# Mutating a minibinder against acireductone dioxygenase

The target was bacterial acireductone dioxygenase (Fe(2+)-requiring).

Target sequence: MQLAWIDPQPDYPALDVAHLRSVGVTYEQLELADDAYQPALDALKRERGYIEQDVIALAPETDNLDAICAKFADEHLHTDDEVRFVLAGEGIFDIRDDADRWMRVTVEAGDLIVVPKDRHHRFFLTDSKQIRCVRLFQDSAGWVPHYR

Starting binder sequence: MSEREVAREVYELVREFVEAGGSEEPVEFDLPDYELPIRISMYLPDPEHYRVEIKDMGLETTLPKMSVEESIYRALKMALRGLGILHLLEEVLQ

Computed backbone of the complex, before any changes:
């Protein structure tokens, strides 16, 4: 996992995992080998009520890749948590902090990230255009992006 | 084709598949183009599960078999979520 400010200014604080967590973002690195991550995901499901899951797998050969990526690229929020565990590849989460500054979080295989509900963010693929991740959901029929 | 018409077509597809007990050979349904070309595929990866895939959206899920009603509900929910029209779930179930 890599962290960077977008457009850093001299008065910006240091950006680290503690800063991410101070705005409610969850980050953990979990072991991929032999599905050793599964107990941690199961605990997260129980603790936070993430009762549904699927897998999203994007690659250069994905037929609707540009259209899918366009939907994630505009800044938005959800009223439920956004939960992603990366099984393979990488991705970029740009997340607003409490001072409305862009934190760029580049996730890779083994990374668990939770963007809390009501927090503005956007997502991009890297130049590899590859990510495979588990998505977890709360039981909400209204999981919909609200664009800024 | 409107989002409501899409949601109703997906409901009928899912219901027919689940009520038949599923099949090992994939049942594929091409949605009429209303923005993106989309194919939904459903099959049994093993006797105890349903598989739902929307490869055009990069989506896949495996659901345990349950009652017919619960299996329809869960498969429909996952498909509508994948299409971005989950808000129509309760309407098409009425």
């Amino acid at each position: 996992m890599q962290l960077a400010w977008i457009d850093p200014q001299p008065d910006y604080p240091a950006l680290d995992v503690a800063h991410l967590r101070s705005v409610g973002v969850t980050y953990e690195q979990l072991e991929l080998a032999d599905d050793a991550y599964q107990p941690a995901l199961d605990a997260l499901k129980r603790e936070r009520g993430y009762i549904e899951q699927d897998v999203i797998a994007l690659a250069p050969e994905t037929d609707n890749l540009d259209a899918i990526c366009a939907k994630f690229a505009d800044e938005h929020l959800h009223t439920d948590d956004e939960v992603r565990f990366v099984l393979a590849g990488e991705g970029i989460f740009d997340i607003r902090d409490d001072a409305d500054r862009w934190m760029r979080v580049t996730v890779e295989a083994g990374d668990l990230i939770v963007v809390p509900k009501d927090r503005h963010h956007r997502f991009f693929l890297t130049d590899s255009k590859q990510i495979r991740c588990v998505r977890l959901f709360q039981d909400s029929a209204g999981w919909v992006p609200h664009y800024r | 084709m409107s989002e409501r018409e899409v949601a109703r077509e997906v409901y009928e597809l899912v219901r027919e598949f689940v009520e038949a007990g599923g099949s090992e050979e994939p049942v594929e349904f091409d949605l009429p183009d209303y923005e993106l070309p989309i194919r939904i595929s459903m099959y049994l990866p093993d006797p105890e599960h349903y598989r739902v895939e929307i490869k055009d959206m990069g989506l896949e899920t495996t659901l345990p078999k349950m009652s017919v009603e619960e299996s329809i509900y869960r498969a429909l929910k996952m498909a509508l979520r994948g299409l971005g029209i989950l808000h129509l779930l309760e309407e098409v179930l009425q």

All structures and binding effects were computed; none was measured.

## 1. L59->E

The L59->E mutation severely compromised predicted affinity for the target. Binder L59, on strand 4, had rested against target I56, whereas the mutant could not be placed reliably on the target. The likely cost was putting a carboxylate against a hydrophobic side chain. The starting design remained the incumbent.

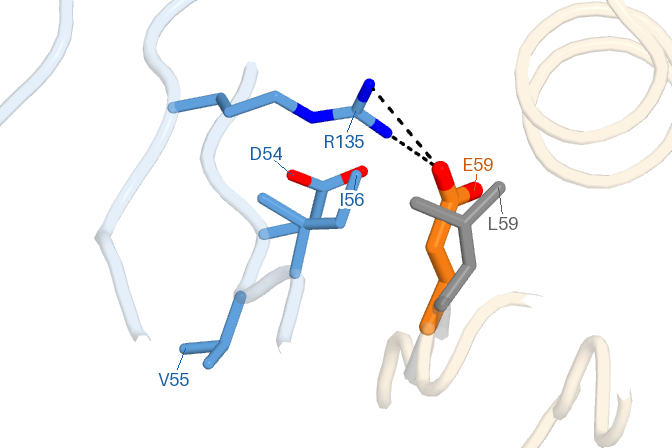
L59->E beside target D54, V55, I56 and R135, with the old side chain gray, the new one orange and target residues blue. These views use one predicted model apiece and draw its polar contacts as dashes; the description keeps to bonds found in a majority of the models.

## 2. D56->G

D56->G rendered the binder more potent in predicted binding, and this mutant became the incumbent. The binder's loop aspartate had sat close to target D63, another negative charge. Glycine removed that pairing and kept the backbone hydrogen bond to target N64. Relief of repulsion plausibly outweighed the accompanying loss of contact between binder M57 and target I68.

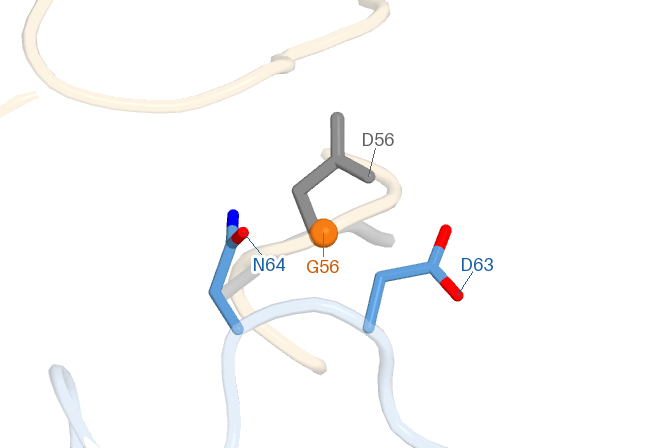
D56->G near target D63 and N64.

## 3. G56->I

Applied to the incumbent, G56->I strongly disfavored predicted binding. The backbone of binder G56 had hydrogen-bonded to target N64; with isoleucine, no dependable complex emerged. A bulky, beta-branched residue may have crowded the loop or restricted a backbone shape that glycine allowed.

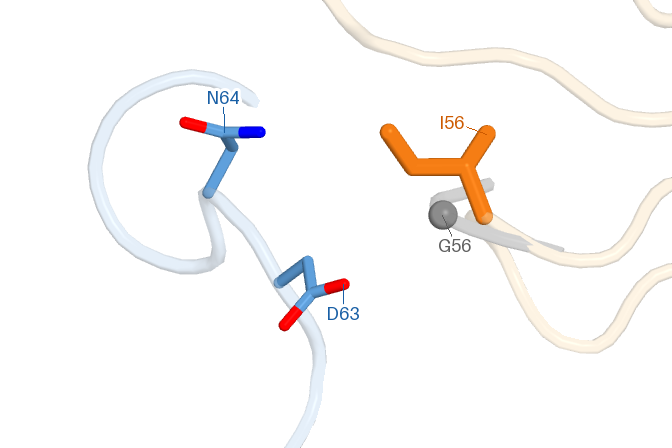
G56->I with target D63 and N64.

## 4. P37->V

The sequence containing P37->V was predicted to bind far more loosely. Binder P37, in another loop, had also made a backbone hydrogen bond to target N64, and the mutant's binding mode was unresolved. Proline's ring restricts the backbone, so it may have held this loop in shape for that bond.

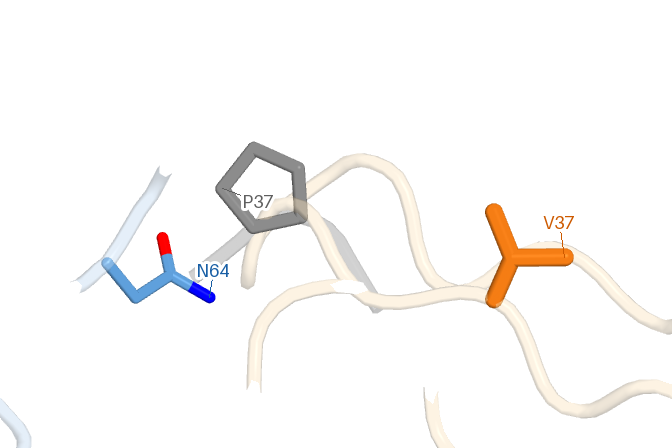
P37->V near target N64, with the mutant laid onto the earlier design's pose.

## 5. G56->L

The G56->L mutation sharply reduced predicted affinity. As with isoleucine, the arrangement that bonded the binder loop to target N64 gave way to an uncertain placement. Leucine is not beta-branched, so hydrophobic bulk seemed a better explanation for both results than branching near the backbone.

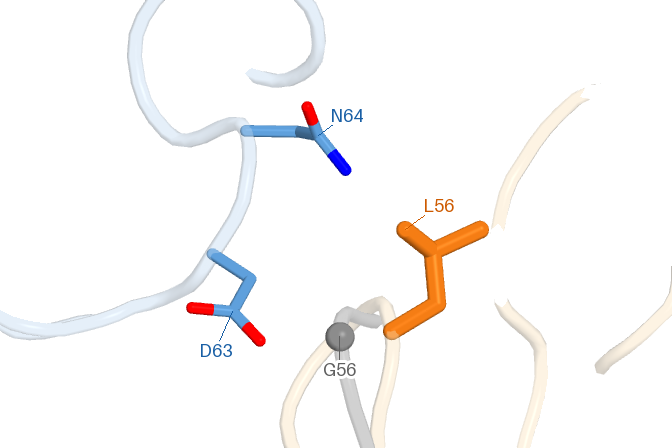
G56->L alongside target D63 and N64.

## 6. D46->E

D46->E left the binder's predicted potency about the same, and the incumbent kept D46. Neither residue made a persistent target contact from this binder loop. That fit a mutation that conserved charge and added only a methylene group away from the interface.

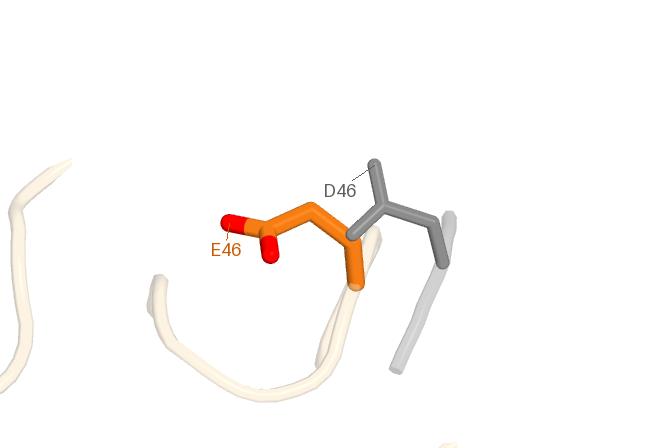
D46->E, with no target residue close enough to be drawn.

## 7. E60->L

Introduced into the incumbent, E60->L heavily disfavored modelled binding. Binder E60, on strand 4, had paired its backbone with target V55, packed against that residue and formed a salt bridge with target R132. The mutant had no well-defined position on the target. Leucine cannot form the salt bridge, but this result alone did not establish that as the cause.

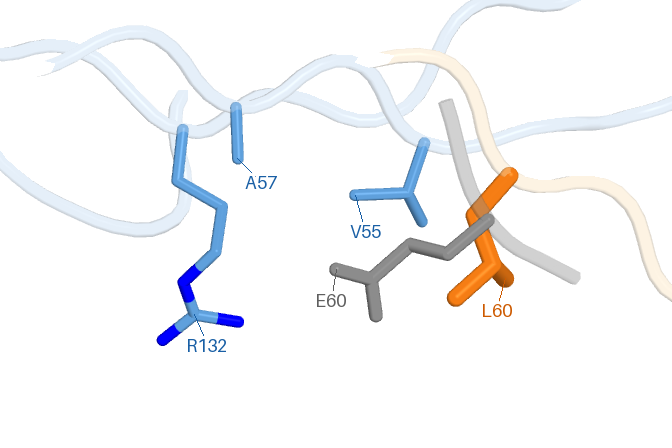
E60->L with target V55, A57 and R132.

## 8. L36->E

The mutant carrying L36->E bound more loosely in the prediction. Binder loop residue L36 had lain against target N64 and A67. Glutamate kept the N64 contact but lost A67, and the salt bridge from binder E35 to target K71 also disappeared. A charged side chain was probably a poor partner for the alanine methyl group on this target helix.

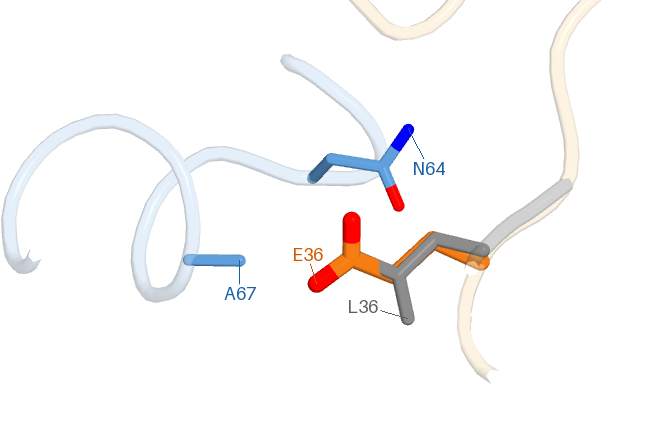
L36->E next to target N64 and A67.

## 9. R81->E

The R81->E mutation greatly weakened computed affinity. From helix 2, binder R81 had formed a salt bridge with target E52 and leaned on target F137. No trustworthy bound arrangement was found for the mutant. Reversing the charge would have set two carboxylates near each other, presumably turning attraction into repulsion.

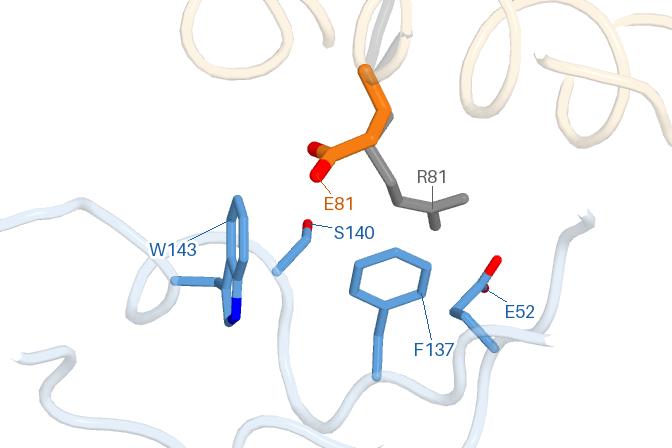
R81->E laid onto the earlier design's pose, with target E52, F137, S140 and W143.

## 10. K77->R

K77->R made the binder more potent in modelled binding, and it joined G56 in the incumbent. At this binder helix 2 position, both lysine and arginine packed against target E52 and formed a salt bridge with it. The contacts therefore did not explain the gain, although arginine's broad guanidinium group may have offered better geometry for the carboxylate.

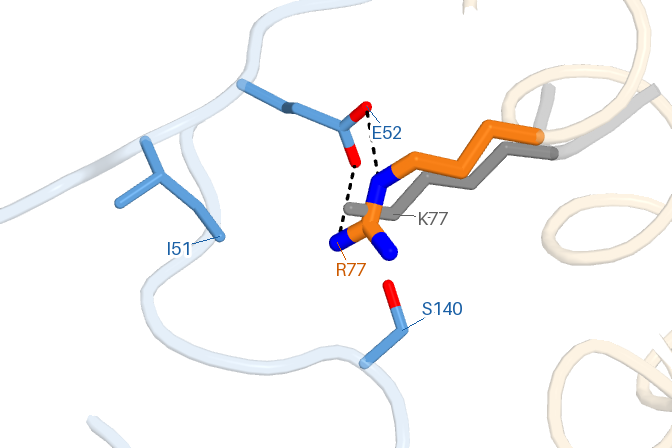
K77->R near target I51, E52 and S140.

## 11. M78->W

Applied to the incumbent, M78->W favored predicted binding and was carried forward. Binder M78, also on helix 2, had made no lasting target contact. Tryptophan lay against target E52 and D54 and hydrogen-bonded to D54. Its indole offers both a flat surface and an NH donor, which probably suited this acidic strand. Nearby, binder R81 gained contact with target W143, while binder R77 stopped packing against target E52.

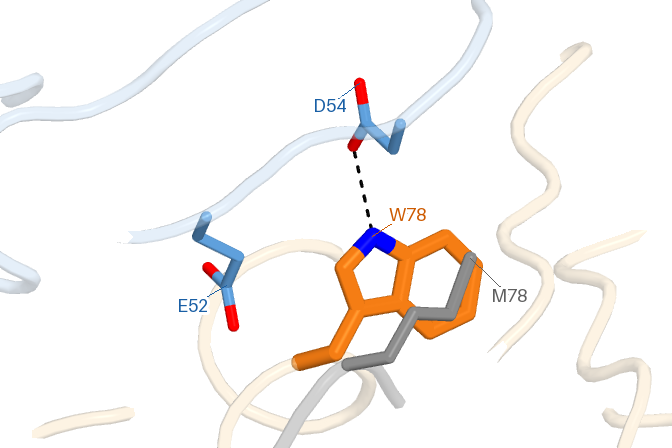
M78->W beside target E52 and D54.

## 12. R81->V

The sequence containing R81->V was expected to bind less tightly. Binder R81 had paired with target E52 and contacted target F137 and W143, whereas valine only grazed target S140. Packing was also lost between binder T61 and target D54, and between binder W78 and target E52. Together with R81->E, this suggested that the position needed both reach and positive charge.

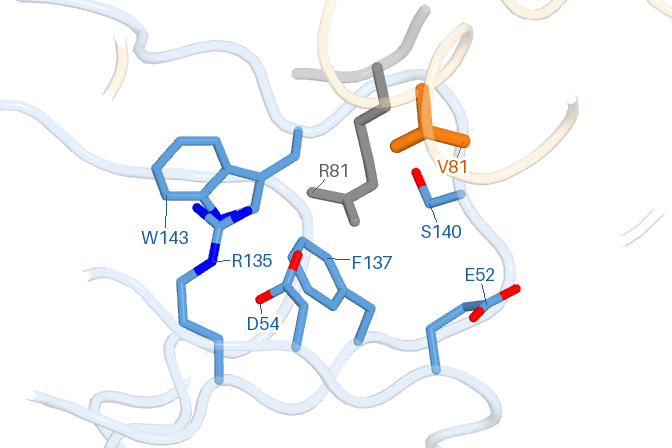
R81->V among target E52, D54, R135, F137, S140 and W143.

## 13. L59->Y

L59->Y rendered the binder far less potent in predicted binding. Tyrosine retained the contact with target I56 and also reached target R135. However, binder W78 lost its packing against target E52, binder R81 lost target W143, and binder R51 came near the like-charged target R132. The larger residue may have shifted the whole binder. Both replacements for L59 also introduced polarity, pointing to a preference for an aliphatic side chain.

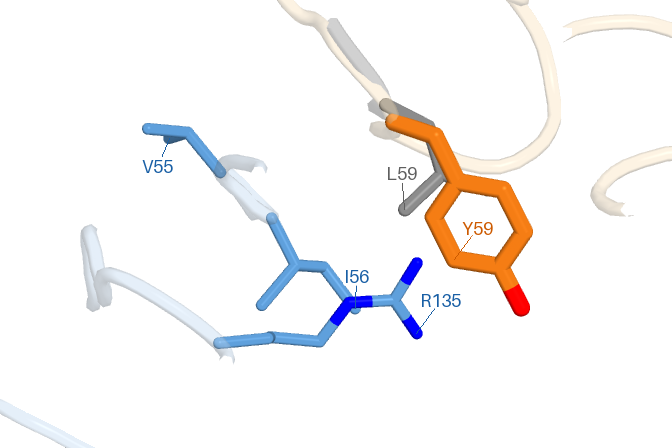
L59->Y with target V55, I56 and R135.

## 14. L36->F

The L36->F mutation boosted predicted affinity, and the mutant became the incumbent. In the preceding incumbent, binder L36 had touched only target N64. Phenylalanine covered target N64, A67 and I68, and the salt bridge between binder E35 and target K71 returned. In contrast to glutamate, the ring probably matched the helix's nonpolar face, which may also have steadied neighboring E35.

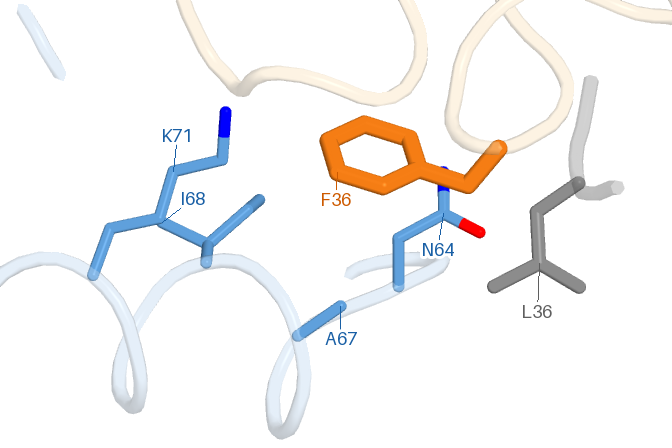
L36->F with target N64, A67, I68 and K71, the old binder laid onto the new pose.

## 15. E60->F

On the incumbent, E60->F was about neutral for predicted binding and was not adopted. Phenylalanine preserved the backbone hydrogen bond and packing with target V55. The salt bridge to target R132 was lost, as was the contact between binder L86 and target S140. That bridge thus appeared dispensable here, so its loss was an insufficient explanation for E60->L. The two mutants came from different incumbents, and the contacts did not resolve their difference.

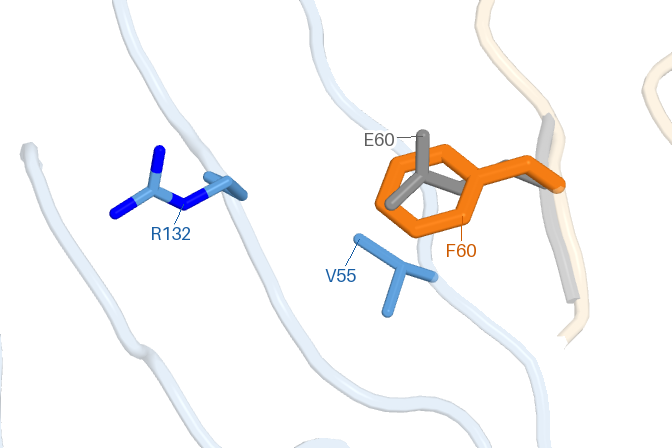
E60->F near target V55 and R132.

## The final design and what the target favors

The best design combined D56->G + K77->R + M78->W + L36->F. Its predicted binding ranked far above that of the start, and its interface was modelled with confidence.

Final binder sequence: MSEREVAREVYELVREFVEAGGSEEPVEFDLPDYEFPIRISMYLPDPEHYRVEIKGMGLETTLPKMSVEESIYRALRWALRGLGILHLLEEVLQ

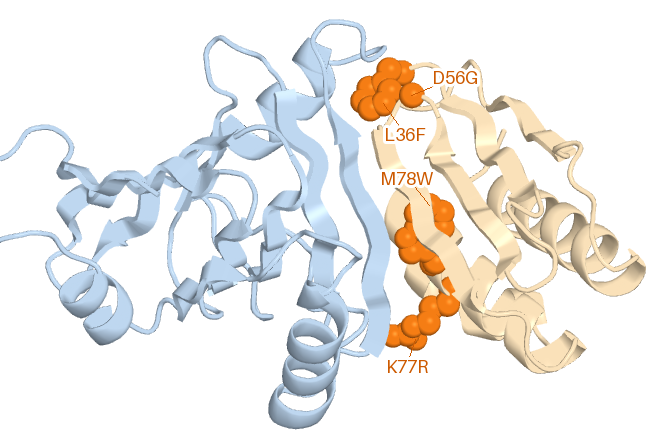
The final complex, with the target pale blue, the binder pale orange and side chains that differ from the start as orange spheres.

The predictions favored a binder strand paired with the target's, with G58 and E60 bonding backbone to backbone with target A57 and V55, and binder T61 bonding to the backbone of target Q53. Binder position 59 did best with leucine against target I56. Position 60 accepted glutamate or phenylalanine.

In the binder's loops, they favored an aromatic ring at 36 against target A67 and I68, with proline at 37 and glycine at 56 presenting their backbones to target N64. On binder helix 2, they favored tryptophan at 78 against target E52 and D54, and arginine at 81 reaching target E52, F137 and W143. Arginine was also preferred at 77, although it was not among the final interface's steady contacts.

The binder substitutions to avoid, by these predictions, were acidic residues at 36, 56, 59 or 81, bulky aliphatic residues at 56, tyrosine at 59, leucine at 60, and valine at 37 or 81.